Biochemist: What surface does this nanobody cover on its target, a BolA-like protein from unclassified Gammaproteobacteria? Here are the starting sequences, each numbered sequentially along its chain.

Target: MSQPASNEEAKALLEQALPNAEITVNGDGYKYEAIVVSEEFEGMNTLQRHKTVYAALGELITGGALHALSIKAKTPEEVA

Starting binder: EVQLVESGGGLVQAGGSLRLSCVASGITFGLDFVAWYRQPPGNERDWVATIFGKVTSYADSVKGRFTVSRDNAKNTLYLQMNSLEPEDTATYYCWDYDRRIWGQGTLVTVSS

In silico complex, binder last:
């Protein structure tokens, strides 16, 4: 599937997978930014945090609907 | 040499349950960033579920009925399938994102 994902689709998937996270998805259908603040990231390096976000988004990533995704994944403490 | 081996498929009546397993051979640590896919007869391979750490995600068609999990002590990925429907009939594959390898598949047939 190569149709562009909506920001609402991506946010909904992230919220489902990370129910206590603060999530913002910005995107124009071509380039996207996901800002995810979650306690789940505690103890994770950047690669692990990105894998967590990729896992939550599932086929939107592997199907190409979220082309050119930028991820900012932080703990609540890191943004406080 | 790393291989993924699925098991647990079979014939089941609609409304029934099965638990699929995926075991990595040739390594001692668990599957970490993994997914289940399925290929219905005559169709393309469809994504079913993904797990990394505590995070899981599911295709809409299986939400609430299927649960992906892992057992690190047994180096095994599971897919618990409940309330099975005939439309769930497919060959189920595990996919390791890190190693980019597929398993051989296990057939699930759901009869009504």
């Amino acid at each position: 599937m190569s149709q562009p994902a909506s920001n609402e689709e991506a946010k909904a998937l992230l919220e489902q997978a990370l129910p206590n996270a603060e999530i913002t998805v910005n995107g124009d259908g071509y380039k996207y930014e996901a800002i995810v603040v979650s306690e789940e990231f505690e103890g994770m390096n950047t690669l692990q945090r990105h894998k967590t976000v990729y896992a939550a988004l599932g086929e939107l990533i592997t199907g190409g609907a979220l082309h050119a995704l930028s991820i900012k994944a932080k703990t609540p403490e890191e943004v406080a | 040499e790393v291989q993924l081996v699925e098991s647990g498929g079979g014939l089941v009546q609609a409304g029934g349950s099965l638990r699929l397993s995926c075991v990595a051979s040739g390594i001692t640590f668990g599957l970490d960033f993994v997914a289940w896919y399925r290929q219905p007869p005559g169709n393309e391979r469809d994504w079913v579920a993904t797990i990394f750490g505590k995070v899981t995600s599911y295709a809409d068609s299986v939400k609430g009925r299927f649960t992906v999990s892992r057992d690190n002590a047994k180096n095994t990925l599971y897919l618990q399938m409940n309330s099975l429907e005939p439309e769930d009939t497919a060959t189920y594959y595990c996919w390791d994102y890190d190693r980019r390898i597929w398993g051989q598949g296990t057939l699930v047939t759901v009869s009504s």

Structural biologist: A mostly helical patch, from the target's Gln48 through Lys51, Thr52, Tyr54 and Ala55 to Glu59. The binder meets it with all three CDRs and the framework residue Trp47. Every structure and outcome here is computed from modeled complexes, not measured.

Biochemist: The binder's Phe52, in CDR2, rests against the target's Gln48, Lys51 and Thr52. Judge F52E: does binding drop?

Structural biologist: Yes, it is predicted to drop, and no reliable pose emerges. A charged carboxylate probably cannot replace a broad ring lying across those side chains.

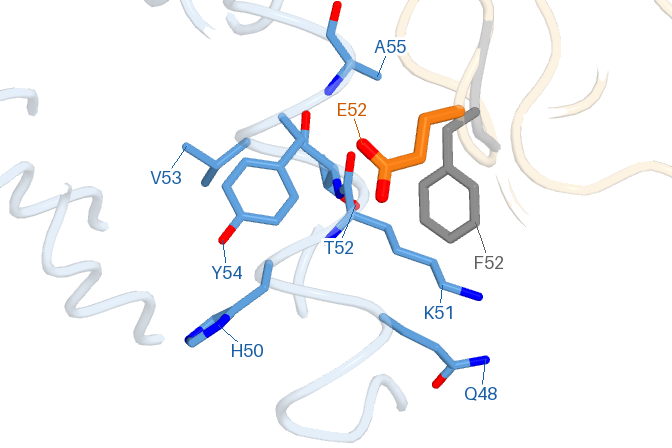
F52E overlaid on the earlier pose near Gln48, Lys51 and Thr52, with the old side chain gray, the new one orange and target residues blue. Throughout, dashed lines are the polar contacts of just the one model drawn; the description keeps to bonds found in a majority of the models.

Biochemist: Does F52L, at that same contact, leave binding better or worse than the starting reference?

Structural biologist: Worse, by prediction, again with uncertain placement. Leucine is hydrophobic but lacks the flat ring, so greasiness alone seems insufficient.

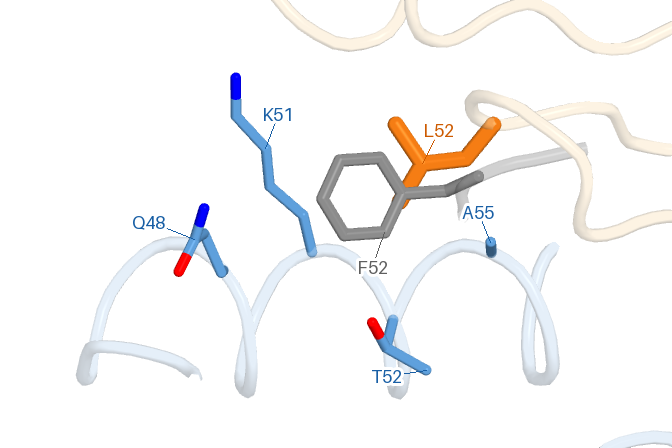
F52L beside the target's Gln48, Lys51, Thr52 and Ala55.

Biochemist: The binder's Gly53, also in CDR2, makes no consistent contact. Is G53R a better binder?

Structural biologist: Yes, it is the better predicted binder and becomes the reference. Arg53 reaches the target's Met44, in a loop, where its long side chain probably adds packing that glycine cannot offer.

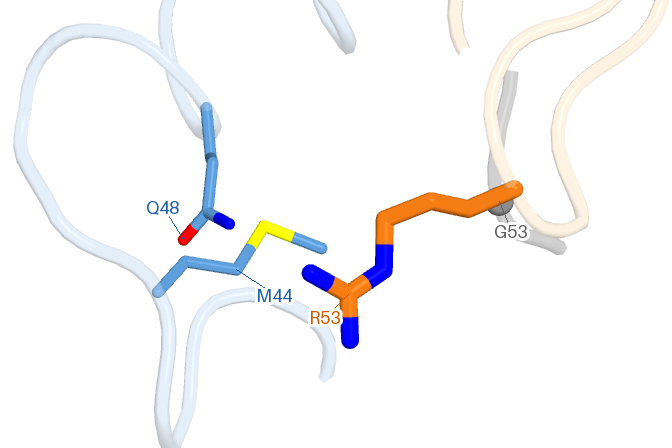
G53R with the target's Met44 and Gln48.

Biochemist: F52Y+Y97R changes the ring over the target's Gln48, Lys51 and Thr52, plus a CDR3 tyrosine that grazes the target's Thr62. Does it damage the interface?

Structural biologist: Yes, predicted binding suffers badly, and the complex has no dependable arrangement. This variant alone cannot say which substitution is responsible.

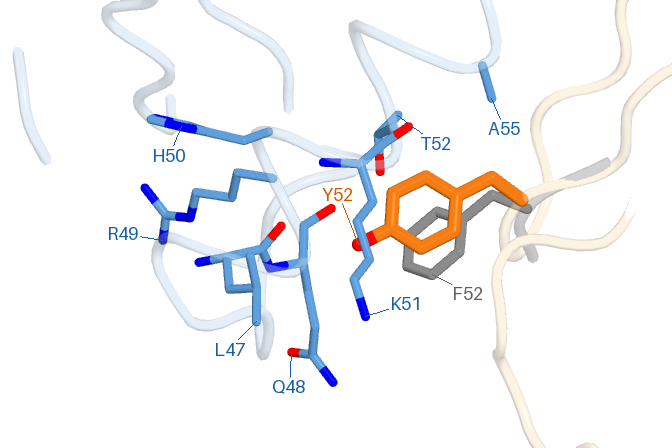
F52Y overlaid on the earlier pose near the target's Gln48, Lys51 and Thr52.

Biochemist: The binder's Asp32, in CDR1, brushes the target's Lys51, while Asp98, in CDR3, forms a salt bridge with it. Is D32E+D98W worth pursuing?

Structural biologist: No, it is expected to bind far worse, with no trustworthy pose. Tryptophan cannot make that salt bridge, a plausible cause, though the longer acid at 32 may contribute.

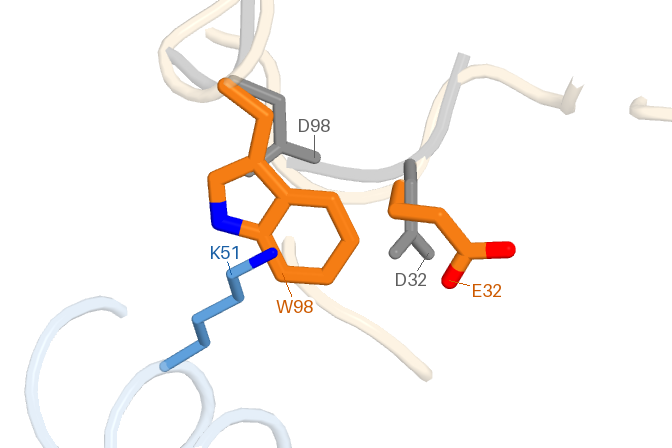
D32E+D98W overlaid on the earlier pose around the target's Lys51.

Biochemist: Judge F52Y alone, against the target's Gln48, Lys51 and Thr52. Does binding drop?

Structural biologist: No, predicted binding climbs, making this the reference. Tyr52 keeps the same partners, and its hydroxyl may suit their polar surroundings. That also points to Y97R as the trouble in the earlier pair, perhaps because it brings positive charge near the target's Lys51.

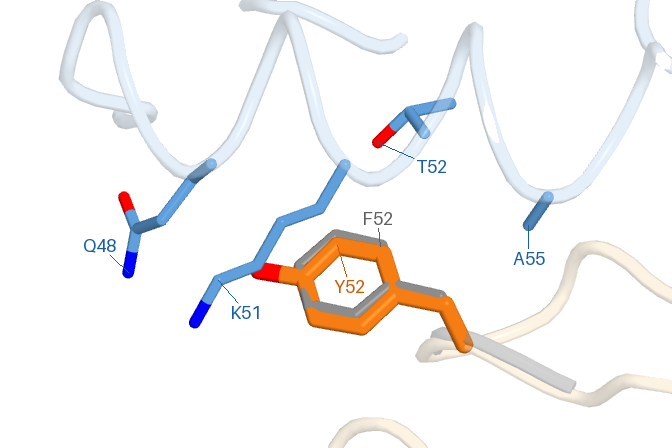
F52Y beside the target's Gln48, Lys51, Thr52 and Ala55.

Biochemist: In this reference, the binder's Phe33, in CDR1, touches the target's Lys51 and Ala55, and its Val55, in CDR2, touches Ala55 and Ala56. Is F33Y+V55I better or worse?

Structural biologist: Better in the predictions, so both substitutions carry forward. Tyr33 adds the target's Tyr54, and Ile55 adds Ala17 and Thr52. Elsewhere, the binder's Asp32 gains a salt bridge to Lys51, its Tyr97 leans on that lysine, and its Asp60 makes a backbone hydrogen bond with Glu59. The fit seems snugger, but neither substitution can take sole credit.

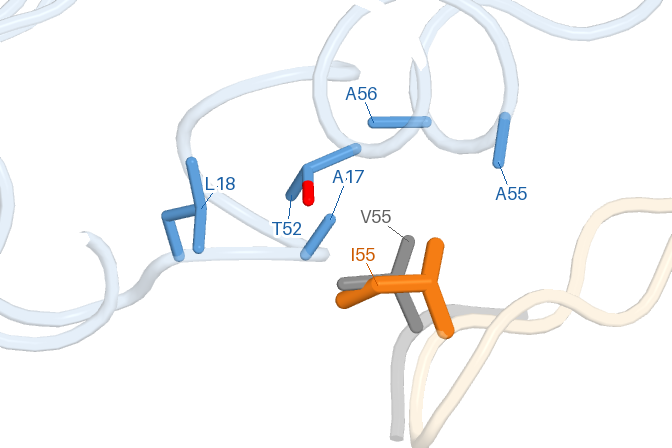
V55I among the target's Ala17, Leu18, Thr52, Ala55 and Ala56.

Biochemist: Now the binder's Asp32 and Asp98 both pair with the target's Lys51. Does D32F+D98E make a better binder?

Structural biologist: No, a far poorer one by prediction, without a credible pose. Phenylalanine removes a charge and glutamate lengthens the remaining acid, and either could upset the pairing with the lysine.

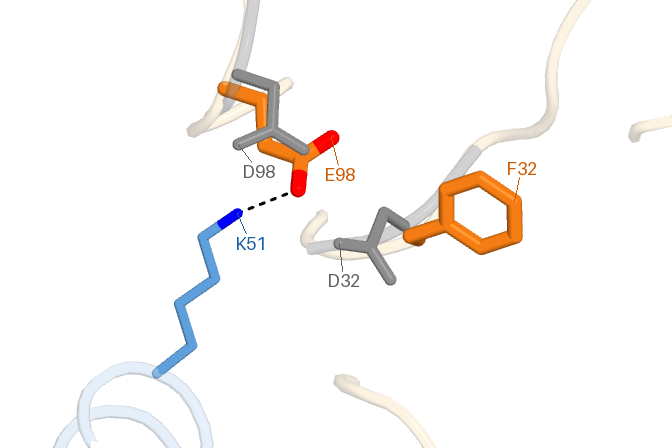
D32F+D98E around the target's Lys51.

Biochemist: The binder's Tyr52 lies on the target's Gln48, Lys51 and Thr52, and here hydrogen-bonds to the Gln48 backbone. Does Y52D harm the interface?

Structural biologist: Yes, predicted binding suffers severely, and placement becomes unreliable. Together with glutamate and leucine, aspartate suggests that this site needs an aromatic ring, even with a lysine nearby to attract an acid.

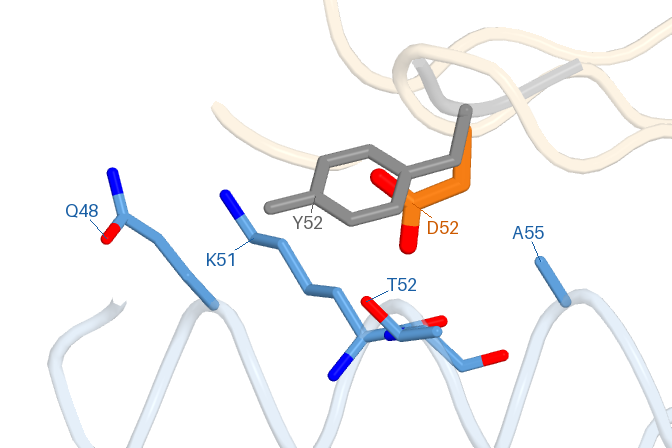
Y52D overlaid on the earlier pose near the target's Gln48, Lys51, Thr52 and Ala55.

Biochemist: The binder's Ile55 contacts the target's Ala17, Thr52, Ala55 and Ala56. Is I55A worth pursuing?

Structural biologist: No, modeled binding is far weaker. The alanine retains only Thr52. The binder's Ser57 picks up Ala56, but its Asp32 and Tyr97 lose Lys51, and its Tyr33 loses Tyr54. The target's small alanines probably leave room that needs filling, and emptying it seems to loosen distant contacts too.

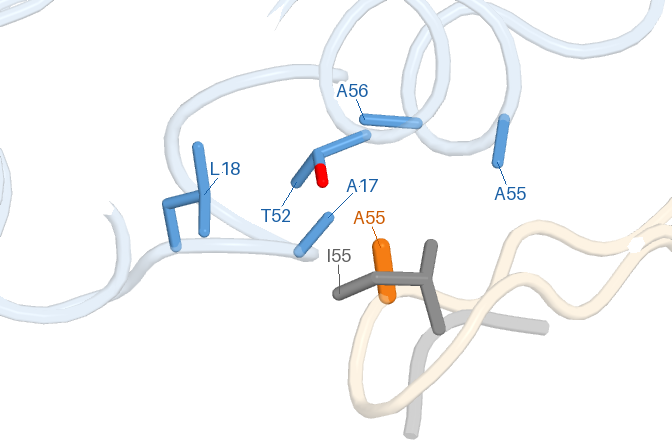
I55A among the target's Ala17, Leu18, Thr52, Ala55 and Ala56.

Biochemist: The binder's Tyr33 covers the target's Lys51, Tyr54 and Ala55, and its Ser57, in CDR2, hydrogen-bonds to the Ala55 backbone. Judge Y33Q+S57F: does binding fall?

Structural biologist: Yes, it falls steeply in the predictions, with no convincing pose. Glutamine gives up the ring, while phenylalanine puts bulk where a small hydroxyl meets the helix. Either could account for it.

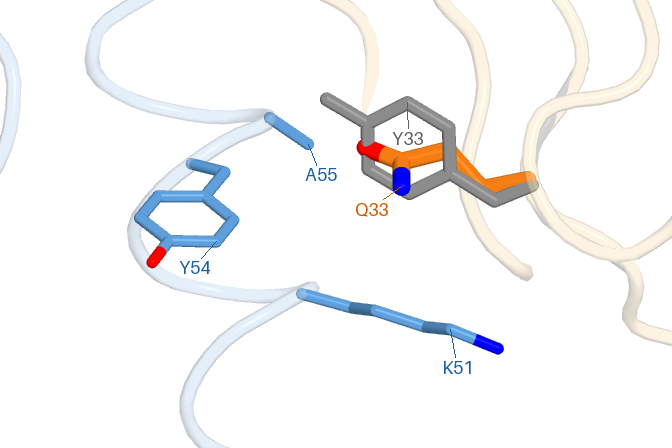
Y33Q overlaid on the earlier pose near the target's Lys51, Tyr54 and Ala55.

Biochemist: The binder's Lys54, in CDR2, sits against the target's Glu40 in a salt bridge, and its Tyr97 leans on Lys51. Does K54R+Y97F leave binding better or worse?

Structural biologist: Better, as computed, and this is the new reference. Arg54 keeps the Glu40 interactions, while Phe97 only skims the target's Thr62. The binder's Tyr33 loses Tyr54, and its Asp60 loses both its hydrogen bond and its close, like-charge approach to Glu59. Less repulsion or better pairing by arginine might help, but the contacts don't clearly explain the gain or assign it.

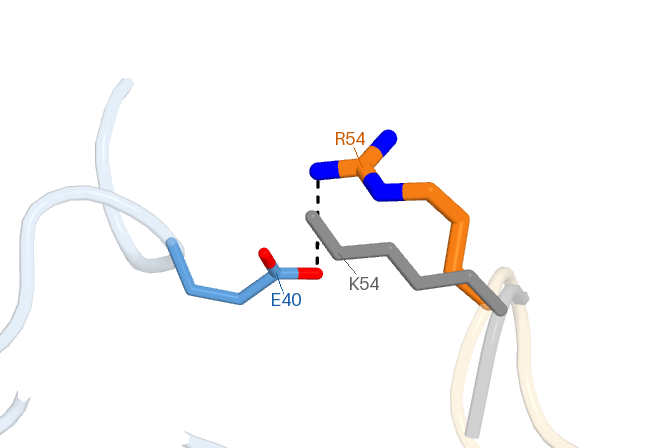
K54R beside the target's Glu40.

Biochemist: The binder's Tyr33 now touches the target's Lys51 and Ala55, and Ser57 still bonds to the Ala55 backbone. Is Y33M+S57D a better binder?

Structural biologist: No, it is predicted to be much poorer, and its position is unresolved. Flexible methionine may pack less well than a ring, and aspartate may sit badly near a backbone carbonyl. The effects cannot be separated.

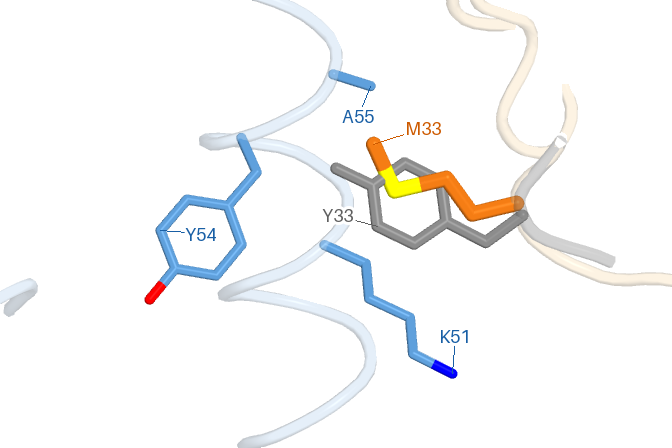
Y33M overlaid on the earlier pose near the target's Lys51, Tyr54 and Ala55.

Biochemist: Does Y33I alone, at that contact with the target's Lys51 and Ala55, damage the interface?

Structural biologist: Yes, predicted binding suffers greatly. Ile33 touches Lys51 and Tyr54 but leaves Ala55. The binder gains a Leu31 backbone hydrogen bond to Lys51, a Tyr37 hydrogen bond to Thr62 and Tyr52 packing on Ala55. However, its Asp32 loses the salt bridge, Trp47 loses Thr62, and Ile55 loses Ala17. A branched side chain apparently cannot hold the arrangement that the ring supports.

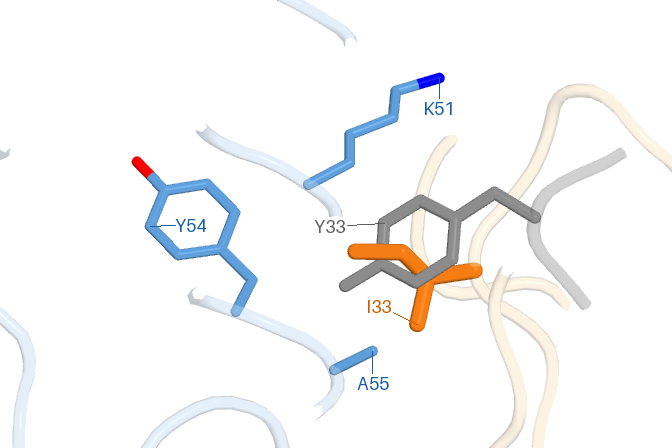
Y33I beside the target's Lys51, Tyr54 and Ala55.

Biochemist: Y33F+I55V restores the starting residues where the binder's Tyr33 meets the target's Lys51 and Ala55, and its Ile55 meets Ala17, Thr52, Ala55 and Ala56. Is it worth pursuing?

Structural biologist: No, it is expected to bind worse. Phe33 keeps its partners and adds Tyr54, but the valine no longer reaches Ala17 or Thr52. That fits a preference for isoleucine's extra carbon, although the missing hydroxyl at 33 could also matter.

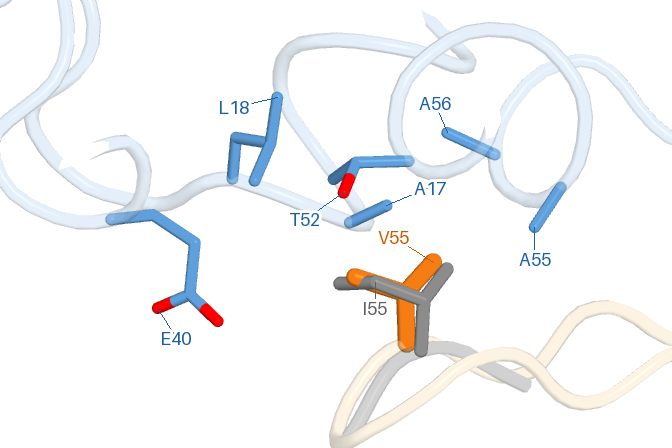
I55V among the target's Ala17, Thr52, Ala55 and Ala56.

Biochemist: Judge Y33F+S57V, which alters the binder's ring on the target's Lys51 and Ala55 and its serine bonded to the Ala55 backbone. Does binding drop?

Structural biologist: Yes, predicted binding drops sharply. Phe33 again adds Tyr54, while Val57 touches Ala56 and lacks the hydrogen bond. The binder's Asp32 loses its salt bridge, and its Ile55 loses Ala56. Since the previous variant also carries Phe33 and suffers less, I suspect the loss of serine, though no variant changes it alone.

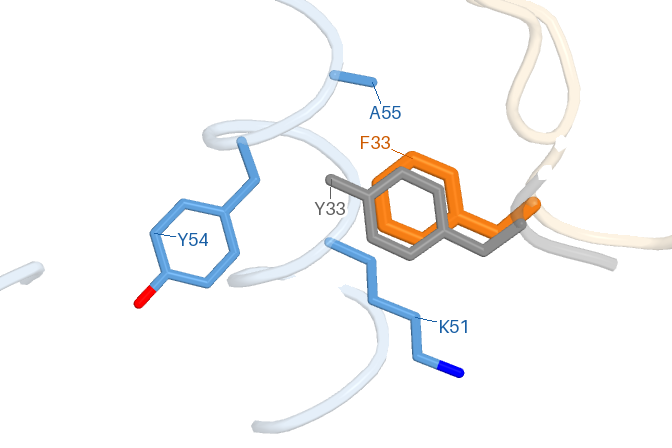
Y33F beside the target's Lys51, Tyr54 and Ala55.

Biochemist: Which design is best overall?

Structural biologist: The reference carrying F33Y+F52Y+G53R+K54R+V55I+Y97F. It is predicted to bind far better than the start, with a confidently modeled interface.

Final binder: EVQLVESGGGLVQAGGSLRLSCVASGITFGLDYVAWYRQPPGNERDWVATIYRRITSYADSVKGRFTVSRDNAKNTLYLQMNSLEPEDTATYYCWDFDRRIWGQGTLVTVSS

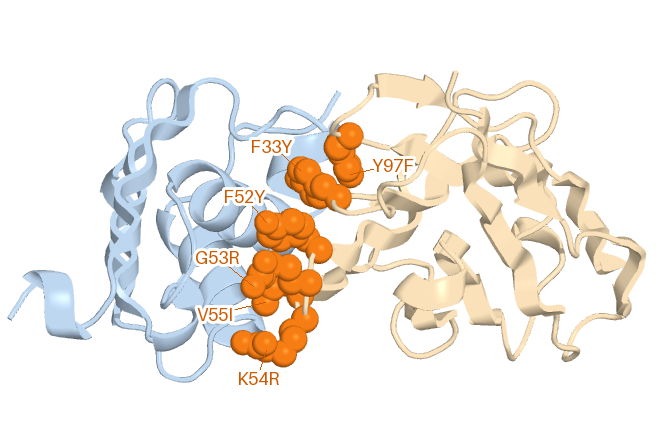
The whole final complex, with the target pale blue, the binder pale orange and side chains that differ from the start as orange spheres.

Biochemist: So what does this target want from a binder?

Structural biologist: The predictions favor aromatic rings at binder positions 33 and 52, lying along the helix that carries the target's Lys51 and Ala55. Tyrosine does best among those tried at 52. They favor isoleucine at 55 to fill the space by the target's Ala17 and Ala56, and apparently serine at 57 to bond with the Ala55 backbone. The binder's Trp47 and Thr50, never varied, complete the packing.

Around that core, the favored design pairs Asp32 and Asp98 with the target's Lys51, reaches Met44 with Arg53, and meets Glu40 with Arg54. The predictions argue against acids or leucine at 52, isoleucine at 33, alanine at 55 and arginine at 97. Replacing Ser57 or the two aspartates also looks risky, though that evidence comes only from paired substitutions.